# Substitutions in a minibinder against a bacterial DUF1905 domain-containing protein

The target is a bacterial DUF1905 domain-containing protein.

Target sequence: MKKFKTKLITYDISGAWTFLTLPFSVEKEYGTKAQVKVKGTIDGVSYKSTLLPLGDGKHNLVVKKEIRKKIGKEAGDTVSVTLEKDTTKRVVKVP

Starting binder sequence: SDAELLAIENQIVKTFREYIAVAKKILAARKAGASKAEISRLEKQFAKLGNQLEILFDKYDKADQ

Here is the predicted structure of the unmutated complex.
């Protein structure tokens, strides 16, 4: 599990999404350059999402409006993030 | 299915890369003093890509259930 603080970012364009950029290499940590399913907390609020590769070795995490409302923060603010691979299989467990 | 989830993920990554590229074009066009009409065309493209991403995320969440 990774713990870090980072700034919420957006483009100064109407309707632009808010994201954060991971401060570490996903390839070095998780062994892939592709998207990675993750889970954790942002300022204590739980999330599940996918890390999106930028093509230069960096990955972004989209921070949805619902989460931003719950934590009372927006682009430019610093958040505390916990993050780990979401290895919860979507494979159905038959009871 | 795993194949369906992978296909949706690939579409999300491709669309996200285009979304970022168009955002950068808008910011560069503003700095270069491009016409309001040209900036408006790019902003419409940006909004379309953002909407496509929302649809893809919803599709992914439903398929992941």
């Amino acid at each position: 599990m990774k713990k870090f603080k980072t700034k919420l970012i957006t483009y100064d364009i109407s309707g632009a999404w808010t994201f954060l950029t991971l401060p570490f290499s996903v390839e070095k940590e998780y062994g892939t350059k592709a998207q990675v399913k993750v889970k954790g907390t942002i300022d204590g609020v739980s999330y599940k999402s996918t890390l999106l590769p930028l093509g230069d070795g960096k990955h972004n995490l989209v921070v949805k409006k619902e989460i931003r409302k719950k934590i009372g923060k927006e682009a430019g603010d610093t958040v505390s993030v916990t993050l780990e691979k979401d290895t919860t299989k979507r494979v159905v467990k038959v009871p | 299915s795993d194949a369906e989830l992978l296909a949706i993920e690939n579409q999300i990554v491709k669309t996200f890369r285009e979304y970022i590229a168009v955002a950068k074009k808008i910011l560069a066009a503003r700095k270069a003093g491009a016409s309001k009409a040209e900036i408006s065309r790019l902003e419409k493209q940006f909004a379309k890509l953002g909407n496509q991403l929302e649809i893809l995320f919803d599709k992914y969440d439903k398929a992941d259930q």

All structures and binding changes described here are computational predictions, not experimental observations.

## Mutant 1

The starting binder, the first baseline, receives proline in place of Asn10, lysine in place of Phe16 and proline in place of Phe57. Asn10 grazes target Gln35, Phe16 lies against target Phe19, Leu52, Leu54 and Asn60, and Phe57 rests on target Trp17.

Predicted binding is reduced, and no reliable complex emerges. The prolines may disrupt both helices, and lysine brings charge to a largely hydrophobic patch.

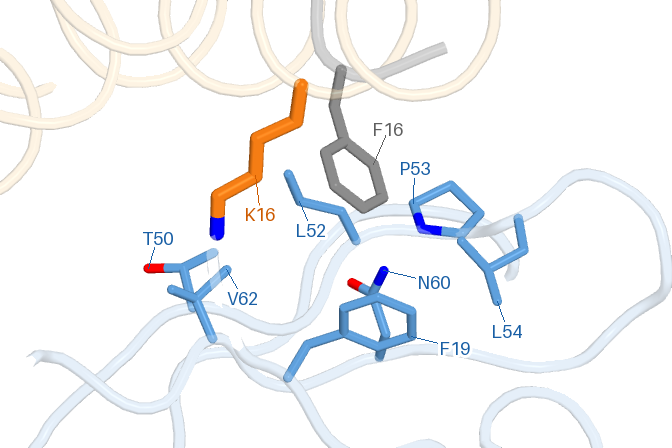
Lysine (orange) in place of binder Phe16 (gray), with target residues including Phe19, Leu52, Leu54 and Asn60 in blue. Throughout, dashed lines are the polar contacts of just the one model drawn; the text goes by what most predictions agree on, which may be fewer bonds.

## Mutant 2

This mutant has arginine in place of Glu9, methionine in place of Tyr19 and alanine in place of Arg30. The original residues hydrogen-bond to the target at Gln35, the Trp17 backbone and the Asp12 backbone, respectively.

The modelled interaction gets weaker. The binder's placement becomes uncertain, possibly because those bonds help to orient its first helix.

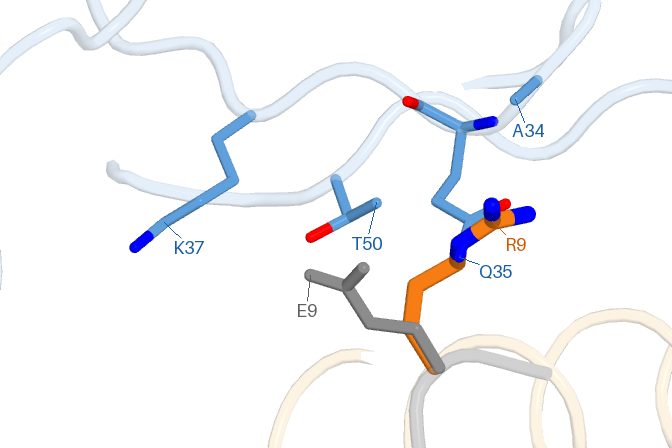
Arginine in place of binder Glu9, overlaid on the baseline pose near target Gln35, Lys37 and Thr50.

## Mutant 3

The second helix receives phenylalanine in place of Tyr60, which grazes target Lys37, and asparagine in place of Asp64, which forms a salt bridge with that lysine.

Predicted binding is improved, and this mutant becomes the baseline. Phe60 settles against target Lys37, Ser49 and Thr50, while Asn64 makes only glancing contacts. Elsewhere, binder Asn10 gains a hydrogen bond to target Gln35. Removing the hydroxyl may let the ring sit closer, outweighing the lost salt bridge.

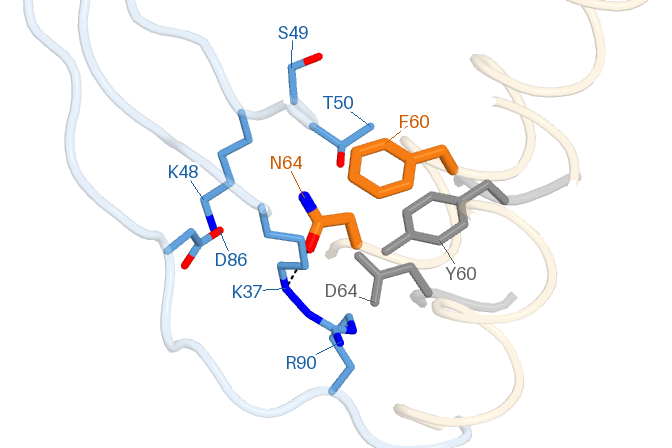
Phenylalanine in place of binder Tyr60 and asparagine in place of Asp64, near target Lys37, Ser49, Thr50 and Arg90.

## Mutant 4

The substitutions are glutamine in place of Leu5, methionine in place of Leu53 and leucine in place of Phe57. Leu5 contacts target Lys37, Leu53 contacts target Trp17, and Phe57 spans target Trp17, Val62 and Lys64.

Predicted affinity falls. Met53 and Leu57 both retain target Trp17, but Leu57 no longer packs against Val62 or Lys64, and Gln5 only skims target Arg90. The shorter reach of leucine at position 57 is a plausible cause.

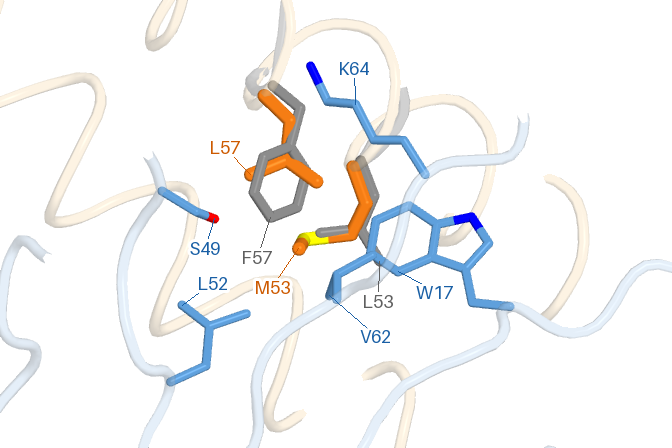
Leucine in place of binder Phe57 and methionine in place of Leu53, near target Trp17, Val62 and Lys64.

## Mutant 5

The binder takes leucine in place of Phe46, which covers target Ile13 and Ala16, and methionine in place of Asp61, which forms a salt bridge with target Lys64.

The pair is predicted to diminish binding greatly, and no dependable bound arrangement is found. Methionine cannot keep the charge pairing, and leucine may cover the target loop less well.

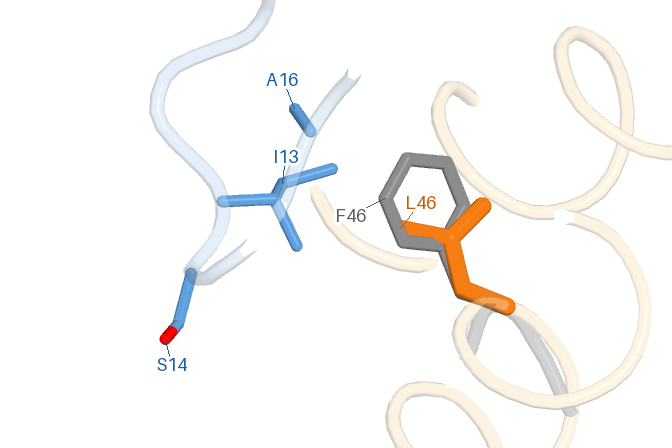
Leucine in place of binder Phe46, overlaid on the baseline pose near target Ile13, Ser14 and Ala16.

## Mutant 6

This mutant carries glutamine in place of Leu5, leucine in place of Tyr19 and valine in place of Ile20. Leu5 touches target Lys37, Tyr19 lies against target Trp17 and hydrogen-bonds to its backbone, and Ile20 meets target Tyr11.

Predicted affinity rises, and all three substitutions enter the baseline. Gln5 hydrogen-bonds to target Lys37, Leu19 stays against target Trp17, and Val20 reaches target Leu54 as well as Tyr11. Binder Phe16 and Arg17 gain contacts with target Val62 and Leu54, respectively, suggesting that the smaller side chains let the first helix fit more closely.

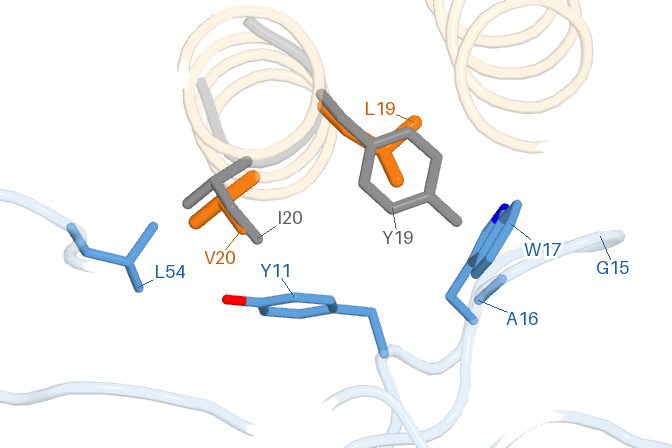
Leucine in place of binder Tyr19 and valine in place of Ile20, near target Tyr11, Trp17 and Leu54.

## Mutant 7

Isoleucine is introduced in place of Leu27, and aspartate in place of Asn64. Leu27 rests on target Tyr11 and Ile13, while Asn64 hydrogen-bonds to target Lys37 and touches Arg90.

The modelled interaction gets much weaker, leaving the binder's position unresolved. Since the starting design accommodates Asp64, suspicion falls on the β-branched isoleucine, although the effects are not separated.

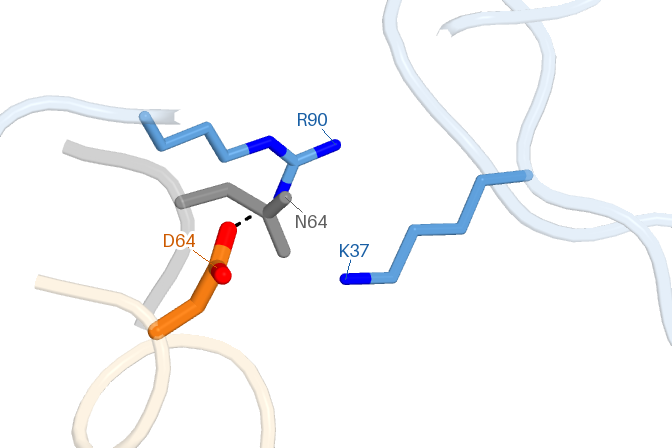
Aspartate in place of binder Asn64, near target Lys37 and Arg90.

## Mutant 8

The binder receives tyrosine in place of Leu27, which contacts target Tyr11 and Ile13, and arginine in place of Glu54, which lies against target Trp17.

Predicted binding is sharply reduced. There is no trustworthy complex to inspect, but either larger side chain could crowd the target loop that carries these residues.

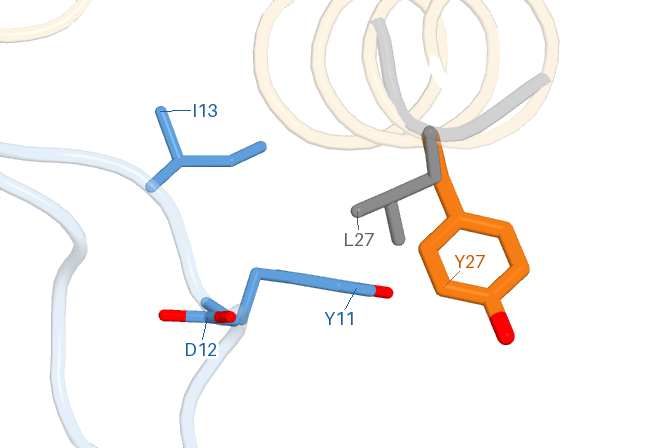
Tyrosine in place of binder Leu27, overlaid on the baseline pose near target Tyr11, Asp12 and Ile13.

## Mutant 9

This mutant has histidine in place of Gln5, a hydrogen-bond partner of target Lys37, and phenylalanine in place of Leu53, which touches target Trp17.

Predicted affinity falls steeply. His5 has no lasting contact, and Phe53 turns to target Leu52 and Val62. Binder Phe16 loses target Val62 and gains Trp17, among other rearrangements. The added ring may compete with Phe16 for space, compounding the lost hydrogen bond.

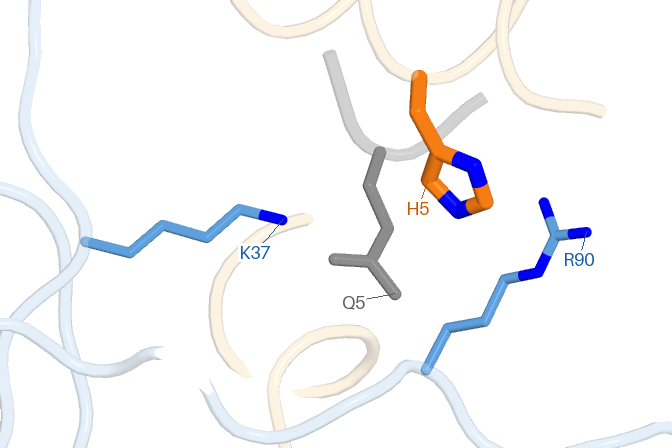
Histidine in place of binder Gln5, near target Lys37 and Arg90.

## Mutant 10

The first helix takes methionine in place of Leu19, which meets target Trp17, and phenylalanine in place of Leu27, which meets target Tyr11 and Ile13.

These substitutions are predicted to diminish binding. Both positions keep their partners, but binder Arg17 and Val20 lose contact with target Leu54. The longer side chains may prop the helix away from that patch.

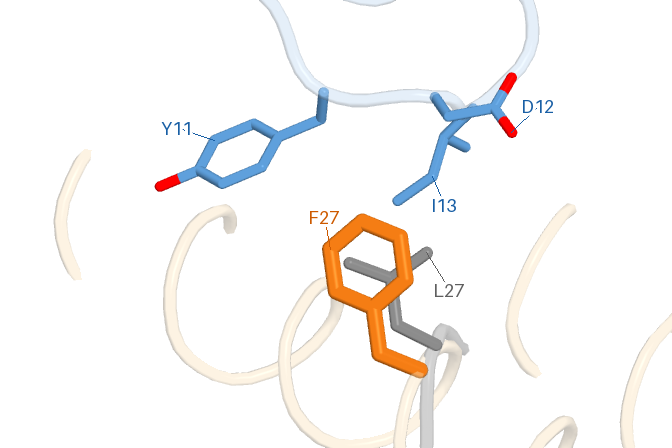
Phenylalanine in place of binder Leu27, near target Tyr11, Asp12 and Ile13.

## Mutant 11

The substitutions are isoleucine in place of Gln5 and tyrosine in place of Phe60. Gln5 hydrogen-bonds to target Lys37, and Phe60 lies across target Lys37, Ser49 and Thr50.

The modelled interaction gets far weaker. Ile5 contacts target Arg90, and Tyr60 trades the ring's packing for a hydrogen bond to target Thr50. Together with mutant 3, this suggests that nonpolar packing suits position 60 better, although neither mutant isolates it.

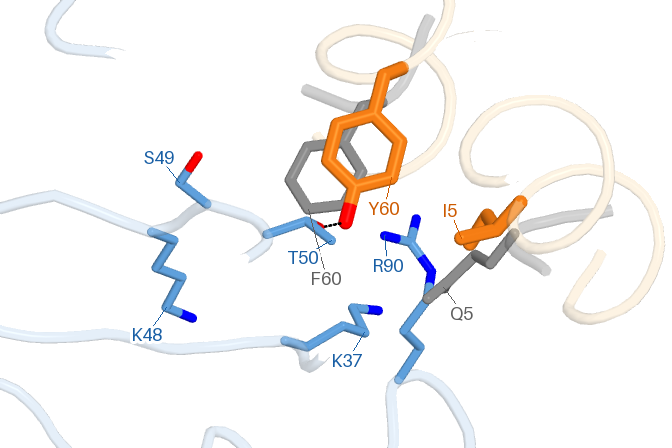
Tyrosine in place of binder Phe60 and isoleucine in place of Gln5, near target Lys37, Ser49, Thr50 and Arg90.

## Mutant 12

Glutamate is introduced in place of Ile12, which touches target Leu52, and glycine in place of Phe57, which spans target Trp17, Val62 and Lys64.

Predicted binding is greatly reduced, with no well-defined complex. Removing the ring and placing a charge beside a target leucine probably undermine the hydrophobic centre of the interface.

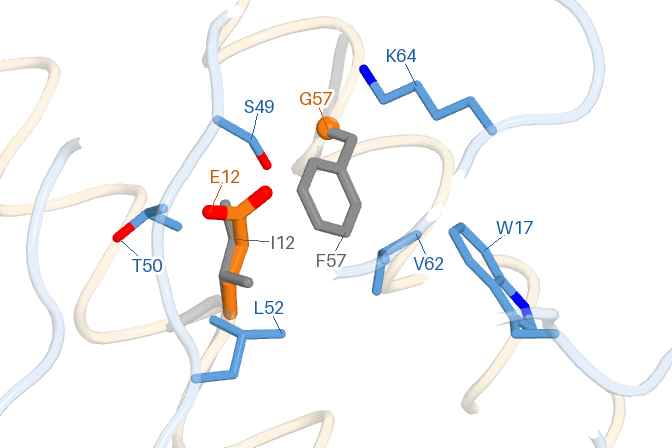
Glycine in place of binder Phe57 and glutamate in place of Ile12, overlaid on the baseline pose near target Trp17, Leu52, Val62 and Lys64.

## Mutant 13

This mutant carries leucine in place of Ile12, which rests on target Leu52, and serine in place of Gly50, which scarcely reaches target Trp17.

The pair is predicted to boost binding and joins the baseline. Leu12 only brushes target Thr50 and Leu52, whereas Ser50 hydrogen-bonds to target Trp17 and the Gly15 backbone. Serine is the likelier contributor, since its small polar side chain can pair with the loop at close range.

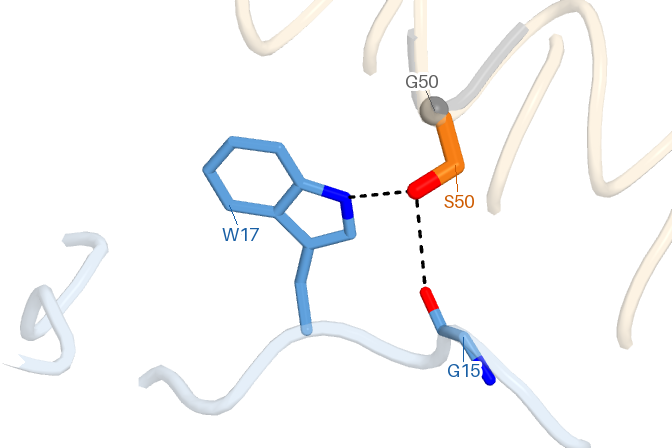
Serine in place of binder Gly50, near target Gly15 and Trp17.

## Mutant 14

The binder receives leucine in place of Gln5, tyrosine in place of Leu19 and glycine in place of Ala23. In the current baseline, these residues contact target Arg90, Trp17 and Tyr11, respectively.

Predicted affinity falls. Tyr19 regains its hydrogen bond to the target Trp17 backbone, Leu5 meets target Lys37, and binder Glu9 and Ser50 also gain hydrogen bonds. However, Gly23 loses target Tyr11, Phe16 loses target Val62, and Asn64 loses its bond to target Lys37. These losses and glycine's low helix propensity may outweigh the gains.

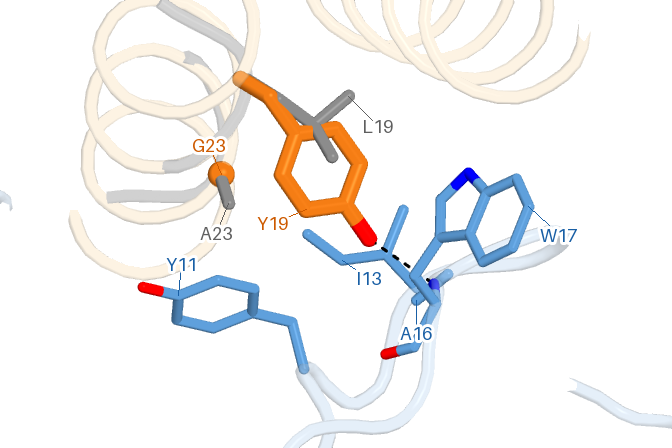
Tyrosine in place of binder Leu19 and glycine in place of Ala23, near target Tyr11, Ile13 and Trp17.

## Mutant 15

This mutant has asparagine in place of Leu12, which brushes target Thr50 and Leu52, and tryptophan in place of Asn64, which hydrogen-bonds to target Lys37.

The modelled interaction gets much weaker, and the binder cannot be placed reliably. Asparagine may be too polar for position 12, or tryptophan too bulky for the charged surroundings of position 64.

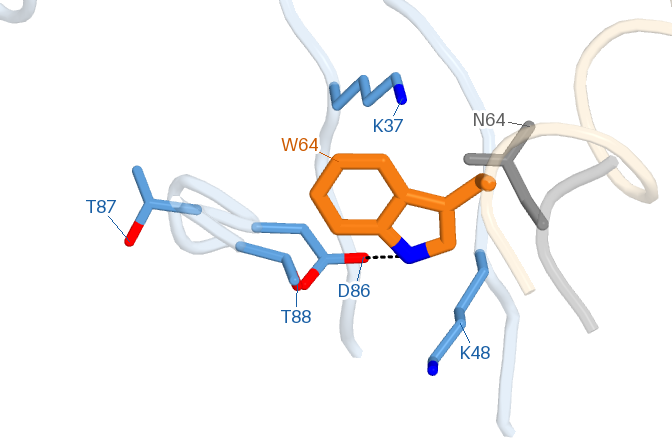
Tryptophan in place of binder Asn64, near target Lys37, Lys48 and Asp86.

## Mutant 16

The second helix takes arginine in place of Lys44, which has no persistent target contact, and glycine in place of Glu54, which lies against target Trp17.

Predicted binding is improved, making this the baseline. Arg44 remains unengaged and Gly54 only grazes target Trp17, but the backbone of binder Ser50 gains a hydrogen bond to that tryptophan. Removing the glutamate side chain may ease the ring's approach, although mutant 14 forms this bond with Glu54 present.

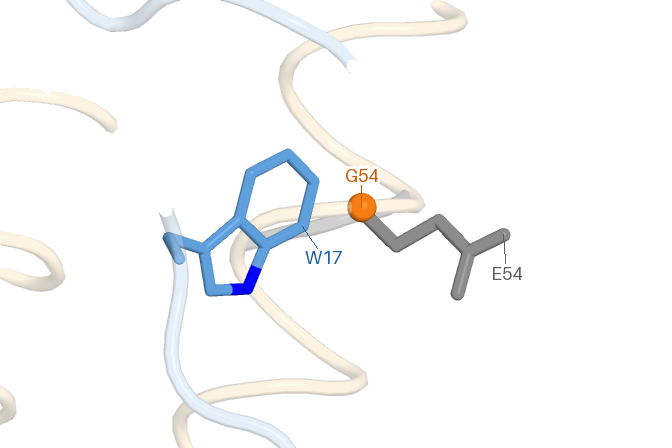
Glycine in place of binder Glu54, near target Trp17.

## Mutant 17

Arginine is introduced in place of both Asn10 and Phe16. Asn10 hydrogen-bonds to target Gln35, and Phe16 sits among target Phe19, Leu52, Leu54, Asn60 and Val62.

Predicted binding is reduced. Arg10 finds no stable partner, while Arg16 retains only target Leu52 and, through a hydrogen bond, Asn60. Binder Arg17, Leu19 and Val20 also lose contacts. As in mutant 1, a charged side chain seems a poor substitute for the ring on this hydrophobic patch.

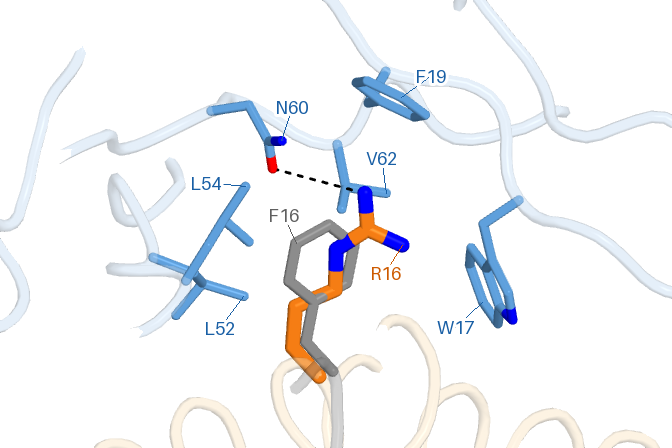
Arginine in place of binder Phe16, near target Phe19, Leu52, Leu54, Asn60 and Val62.

## Mutant 18

The substitutions are isoleucine in place of Leu6 and aspartate in place of Gly54. The original residues lightly touch target Gln35 and Trp17, respectively.

The modelled interaction gets weaker. Ile6 remains peripheral, while Asp54 presses against target Trp17 and the binder Ser50 backbone loses its hydrogen bond to that residue. This mirrors mutant 16 and supports the inference that the tryptophan benefits from free space here.

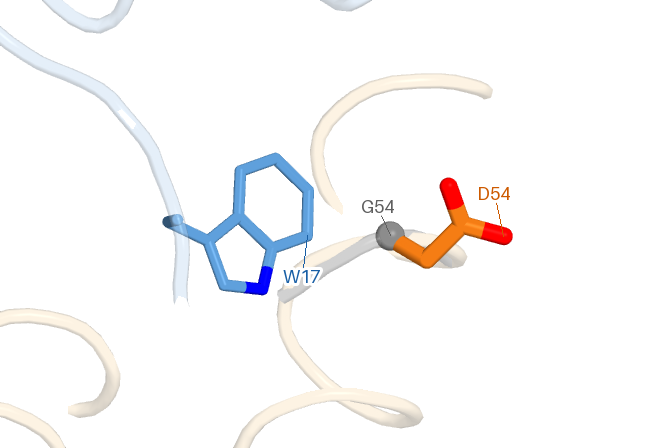
Aspartate in place of binder Gly54, near target Trp17.

## Mutant 19

The binder takes histidine in place of Lys24, which skims target Tyr11, and alanine in place of Lys31, which has no consistent target contact.

Predicted binding is essentially unchanged, and the baseline is retained. His24 lies against target Tyr11 and hydrogen-bonds to it, while Ala31 remains unengaged. The contacts do not explain the absence of a gain.

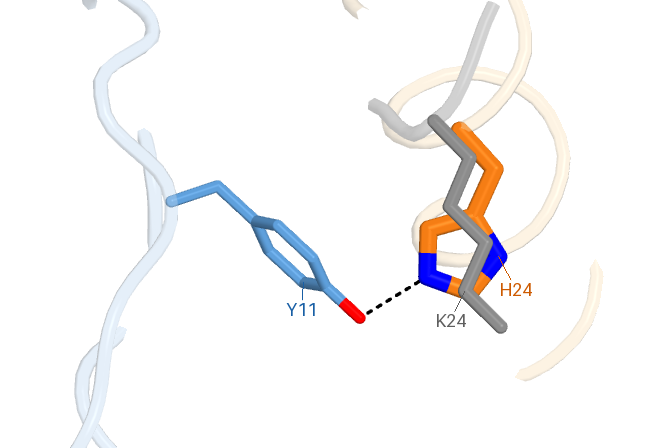
Histidine in place of binder Lys24, near target Tyr11.

## The best design and what the predictions favor

Mutant 16 is the best design, with predicted binding far stronger than that of the starting binder. It combines the substitutions of mutants 3, 6, 13 and 16.

Final binder sequence: SDAEQLAIENQLVKTFRELVAVAKKILAARKAGASKAEISRLERQFAKLSNQLGILFDKFDKANQ

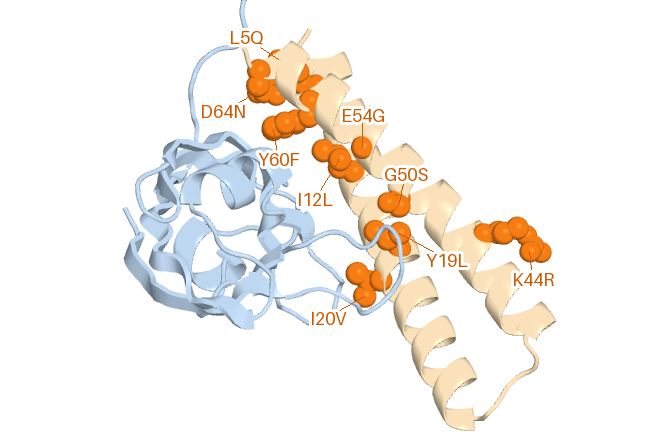
The final complex, with the target in pale blue, the binder in pale orange and side chains that differ from the start as orange spheres.

Because every mutant combines substitutions, preferences at single positions are inferences. The predictions favor an aromatic core on the binder: Phe16 on the patch around target Leu52, Leu54 and Val62, Phe57 across target Trp17, Val62 and Lys64, and Phe60 against target Lys37, Ser49 and Thr50.

Along the target loop from Tyr11 to Trp17, they favor compact nonpolar side chains at binder positions 19, 20, 23 and 27, supported by Ile26 and Phe46. Target Trp17 is best accommodated by leucines at binder positions 19 and 53, a hydrogen-bonding serine at 50 and glycine at 54. Polar partners complete the rim: binder Gln5 and Asn64 with target Lys37, Asn10 with target Gln35, Asp61 with target Lys64, and Arg17 and Arg30 with the target backbone.

The predictions disfavor charged or polar residues at binder positions 12 and 16, loss of the ring at 57, added bulk at 27, 53, 54 or 64, and proline within the helices. Hydrogen bonds gained at the expense of packing, as with binder Tyr60 or Arg16, accompany weaker predicted binding.